# Mutations in a minibinder against ferredoxin–NADP reductase

A phenylalanine on a β-strand marked the site examined here on ferredoxin–NADP reductase from *Oenococcus oeni*. The starting design, an 81-residue minibinder, could not be placed on this target with confidence. All structures and all effects of mutations were inferred from computer predictions, and none was measured.

Target sequence: MDNEIFDIAIIGAGPAGLFAQFYAGLRELKTALIEATPRIGGQITALYPEKTILDVAGFLGISGRDLVNELKLQTDLVDSKTFLNSEVTNLKKIASHFEIEINHHASFLAKSVIIASGNGSFSPRKIDVPGSSEAEQSGMLTYLLPGLSEVADKDFAVVGGGNTAVDYAVELIDHDCHVSLIHRRDNFRAMESSVTKLKNSRRTNFLTPMKITGLSPKKEKLEIELQSVPDGAVKRVSVDRLIGGFGFTASSRTINQWEEFPEQFNQGFLTNEAQMTSIAGIFAIGDASIYPGKSDLIATAFGEAPTAINQAVNYFDPDRGGPQHSTSLNKKEVFKHDRIKSRYNS

Starting binder sequence: SEKVTIRIEGDSPEALEKALYEILERALELGGEVYIELEGNELTIEVEGLPKEALERIKELAEKIARETGVKVKIRIKEEK

## L to W at position 38, T to E at position 44

This mutant was predicted to impair binding relative to the start. It put a large aromatic on the binder's second strand and an acid on its third. Neither design had a reliable placement, so contacts could not explain the result.

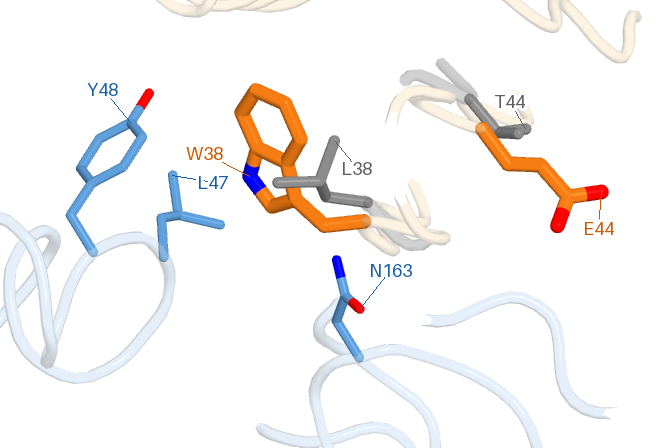
L to W at 38 and T to E at 44 (old side chains gray, new orange), with target L47, Y48 and N163 (blue). Only one of the repeated predictions is pictured each time, with dashes for its possible hydrogen bonds; the description keeps to bonds found in a majority of the models.

## E to D at position 37, L to W at position 38

Predicted binding was worse than for the starting design. The tryptophan now sat beside a shortened acid on the second strand, and the binder's position remained uncertain.

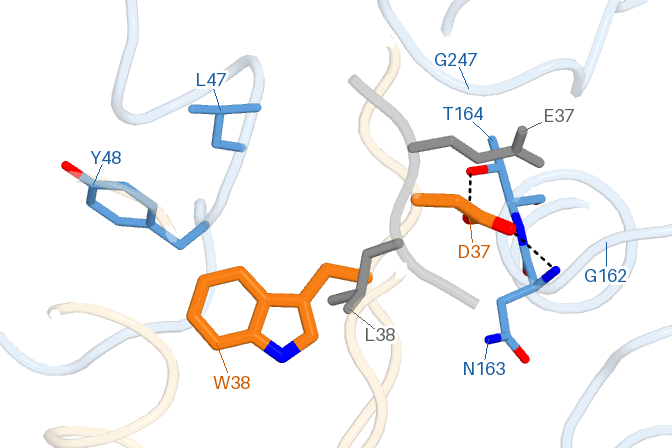
E to D at 37 and L to W at 38, with target L47, Y48, G162, N163, T164 and G247.

## L to F at position 24, L to W at position 38

These mutations were also predicted to impair binding. Pairing the tryptophan with an aromatic ring in the binder's first helix gave no interpretable interface.

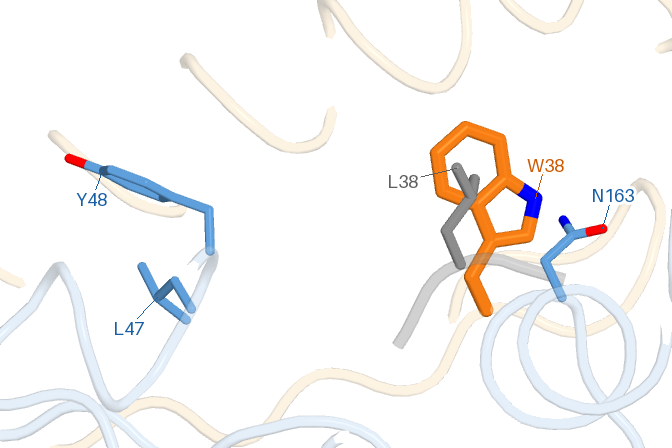
L to W at 38, with target L47, Y48 and N163.

## Y to L at position 21, L to W at position 38

Modelled binding fell again, and the start remained the best design so far. This mutant, which lost a ring from the first helix, had no dependable placement either. Every mutant to this point shared binder W38, making it a suspect, but it was never tested alone.

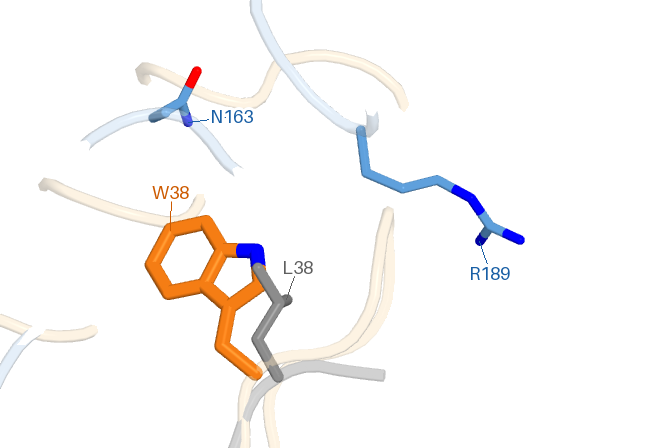
L to W at 38, with the old binder superimposed on the new pose and target N163 and R189 shown.

## E to Y at position 29, I to F at 36, L to F at 38, T to W at 44

Together, these mutations were predicted to improve binding, and all were carried forward. The binder now had a defined position. On its second strand, F36 lay against target L47, F122 and F248, and its backbone hydrogen-bonded to that of F248. Binder F38 met target Y48 and N163, pairing its backbone with that of N163.

On the first helix, binder Y29 rested against target Q267 and hydrogen-bonded to it through the main chain, while binder W44 made no consistent contact. Burying aromatic rings alongside backbone hydrogen bonds plausibly anchored the strand, although no single mutation could be credited.

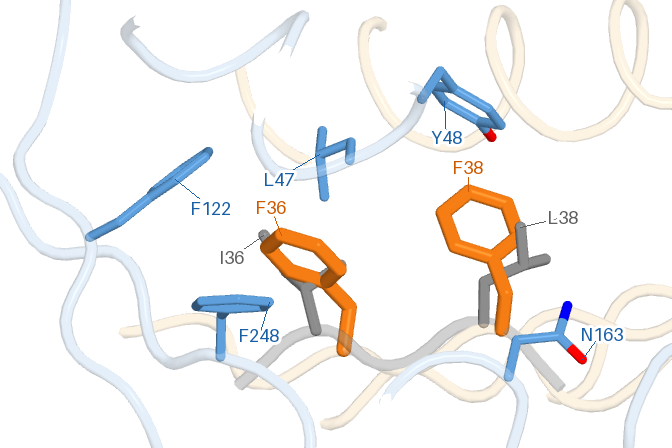
I to F at 36 and L to F at 38, with target L47, Y48, F122, N163 and F248.

## Y to W at position 21, E to R at position 25

Predicted binding improved, making this mutant the best design so far. In the first helix, binder Y21 had only grazed target L47 and Y48, whereas W21 packed against target Q43, L47, N119 and F122. Binder E25 had brushed target N266, while R25 formed a salt bridge with target D296. Binder N41, in a loop, also reached target M191.

The broader indole may have filled space beside the hydrophobic patch, and the charge reversal may have suited the nearby acid. Their contributions were not separated.

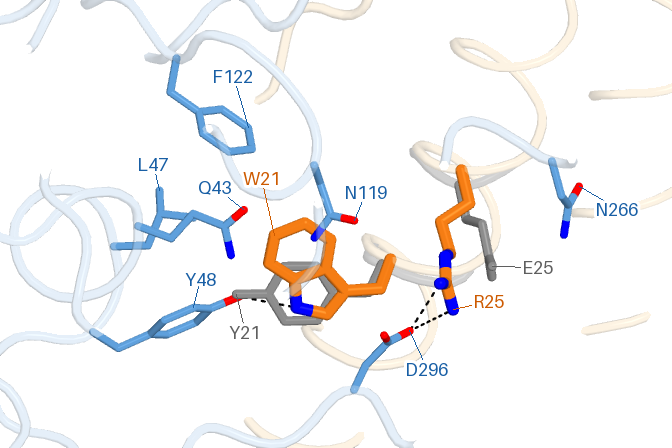
Y to W at 21 and E to R at 25, with target Q43, L47, Y48, N119, F122, N266 and D296.

## I to F at position 8, G to A at 10, V to I at 71

This combination probably impaired predicted binding and was set aside. Position 8, on the first strand, and loop positions 10 and 71 had no stable target contact before or after. Hydrogen bonds appeared from binder R25, Y29 and G31 to target D287, Q264 and S252, respectively, so the contacts did not explain the likely decline.

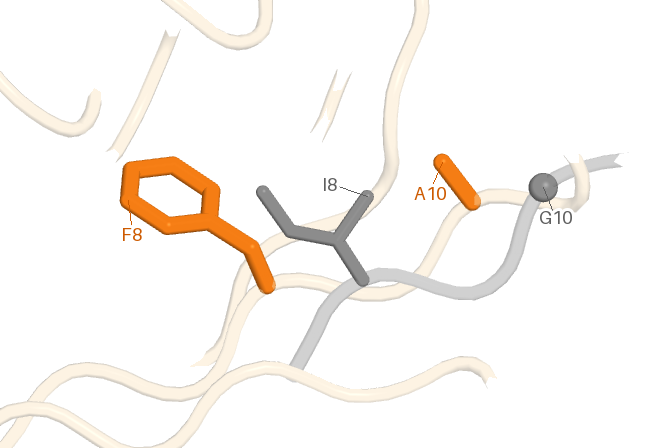
I to F at 8 and G to A at 10, with no target residue close enough to draw.

## I to F at position 8, G to D at position 31

The pair was predicted to impair binding and was dropped. Binder G31 had scarcely reached target R253, whereas D31 packed against and hydrogen-bonded to target R253 and N256. Binder L28 and Y35 gained hydrogen bonds to target S252 and R125, respectively, while binder F8 stayed off the interface. The added contacts did not account for the outcome. Losing a flexible loop glycine, or enlarging residue 8, may have strained the fold.

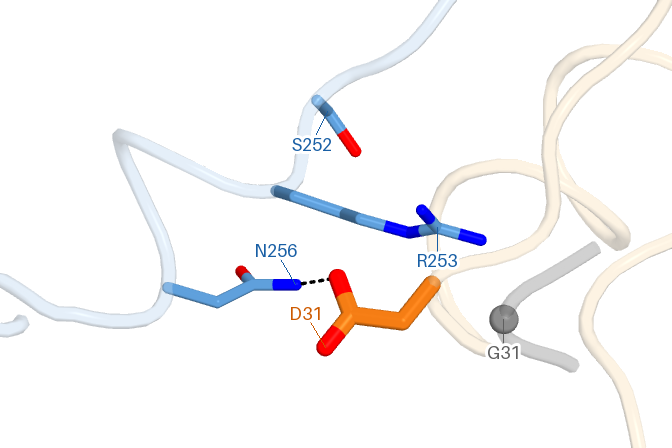
G to D at 31, with target S252, R253 and N256.

## F to W at position 36, A to V at 54, V to I at 71

Binding was predicted to improve, and this mutant became the best design so far. Binder W36 kept the phenylalanine's contacts with target L47, F122 and F248, including the backbone hydrogen bond, and extended to T249 and A250. Neighbouring binder E37 now touched target G162 and hydrogen-bonded to T164 and the G247 backbone, while binder W21 lost target N119.

Binder V54, in the second helix, and I71 had no lasting target contact. Wider coverage of the target strand by tryptophan was the simplest explanation, but its effect was not isolated.

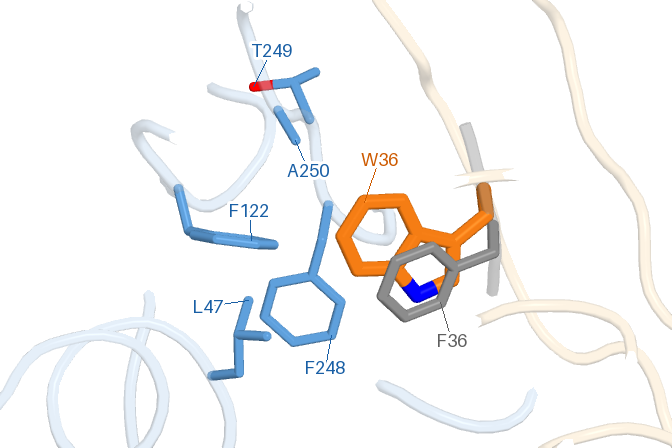
F to W at 36, with target L47, F122, F248, T249 and A250.

## I to F at position 8, G to A at position 10

Predicted binding was essentially unchanged, and neither mutation was kept. Both positions stayed outside the interface. Binder E37 exchanged its recently gained contacts for a hydrogen bond to the target G162 backbone. The backbones of binder R25 and L28 bonded to target Q267 and S252, respectively, suggesting that these polar contacts could rearrange at little cost.

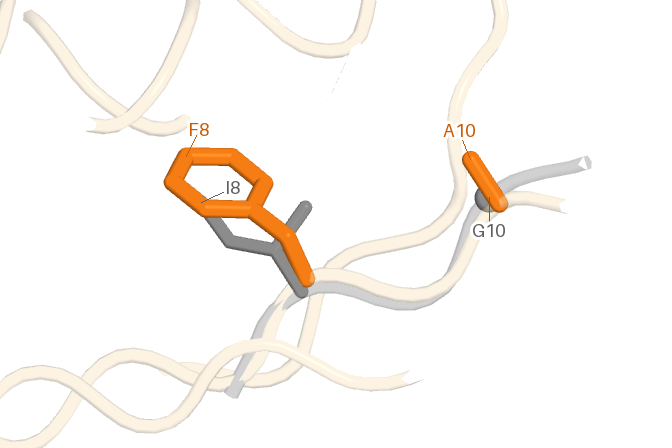
I to F at 8 and G to A at 10, with the old binder overlaid on the new pose and no target residue within drawing range.

## W to Y at position 44

This mutation made little difference to predicted binding and was not retained. Neither ring engaged the target from the third strand. New contacts from binder R26 to target Q267, and from binder E37 to the target N163 and T164 backbones, brought no evident benefit.

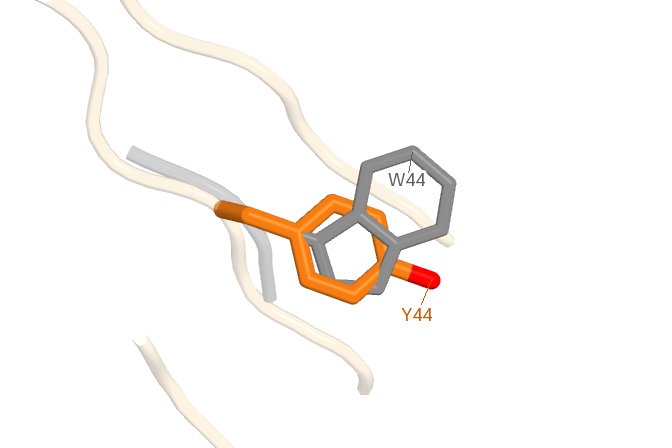
W to Y at 44, with no target residue near enough to show.

## R to T at position 25, F to H at position 38

Modelled binding stayed about level, so the best design so far stood. In that design, binder R25 only skimmed target Q267, its earlier salt bridge being absent. T25 packed against Q267 and made a backbone hydrogen bond to it. Binder H38 preserved the packing and backbone pairing with target N163, suggesting that a smaller, more polar ring sufficed. A close approach between positively charged binder R7 and target R189 disappeared without net gain.

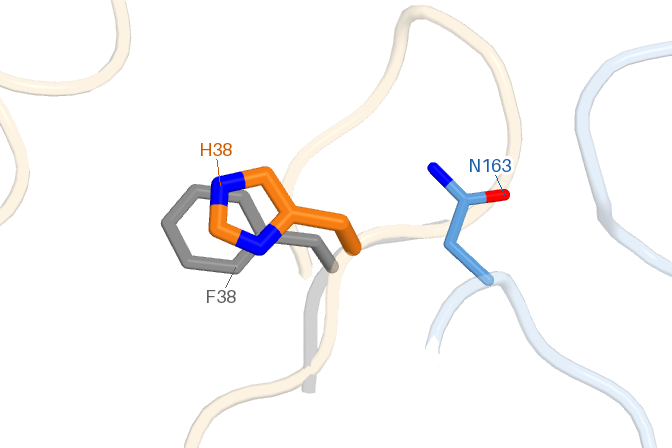
F to H at 38, with target N163.

## G to A at position 10, W to Y at position 44

No clear change in binding was predicted, and the pair was not adopted. Neither position contacted the target consistently. Binder W21 lost target L47 and F122, and binder Y29 lost target Q267. New contacts from binder E17 to target Y48 and from binder R25 to target D296 may have compensated.

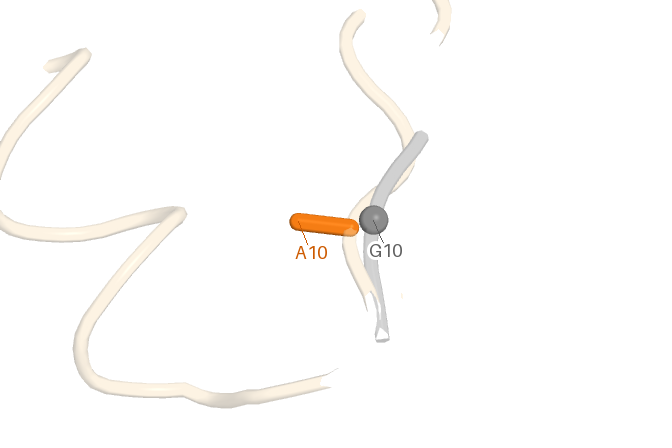
G to A at 10, with the old binder superimposed on the new pose and no target residue close enough to draw.

## G to A at position 10

Alone, this mutation was roughly neutral for predicted binding and was not kept. The loop residue remained off the interface. Binder W21 lost target L47, while binder R25, R26 and E37 gained contacts with target N266, Q267 and T164, respectively.

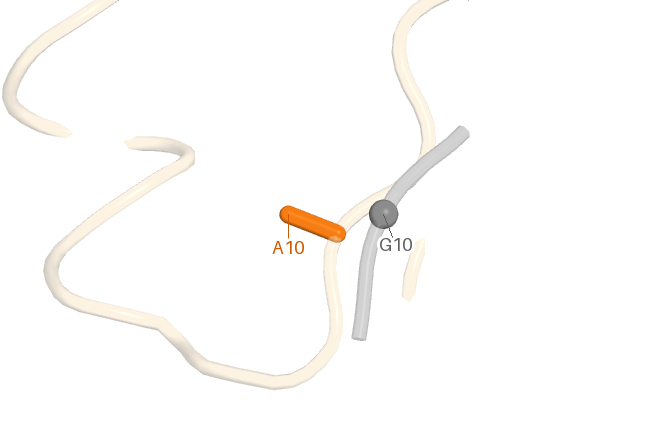
G to A at 10, with no target residue within drawing range.

## The final design

The overall best was the mutant that introduced W36, V54 and I71, having inherited W21, R25, Y29, F38 and W44. It was predicted to bind far better than the start, with moderate confidence in the modelled interface.

Final binder sequence: SEKVTIRIEGDSPEALEKALWEILRRALYLGGEVYWEFEGNELWIEVEGLPKEVLERIKELAEKIARETGIKVKIRIKEEK

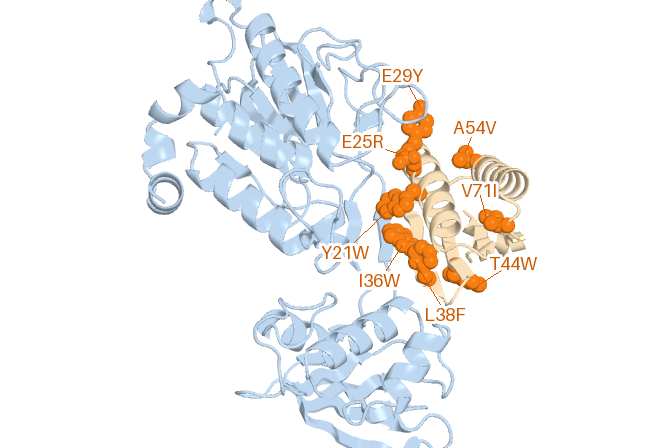
The final complex, with the target pale blue, the binder pale orange and side chains differing from the start as orange spheres.

## What the target wanted from a binder

The predictions favored a binder strand and adjoining loop that paired with the target backbone: binder V34 with A250, W36 with F248, F38 with N163 and G40 with R189. They favored a large aromatic at position 36 against target L47, F122 and F248, supported from the helix by binder W21 and L24. Along the strand, binder Y35 covered target R125 and T249, and E37 supplied adaptable hydrogen bonds near target T164. Position 38 accepted phenylalanine or histidine, and position 25 arginine or threonine.

Changes confined to positions 8, 10 and 44 of the best design offered no predicted gain. The predictions argued against tryptophan at 38 and aspartate at 31, although both appeared only alongside other mutations, and the tryptophan only before the binder had a defined position.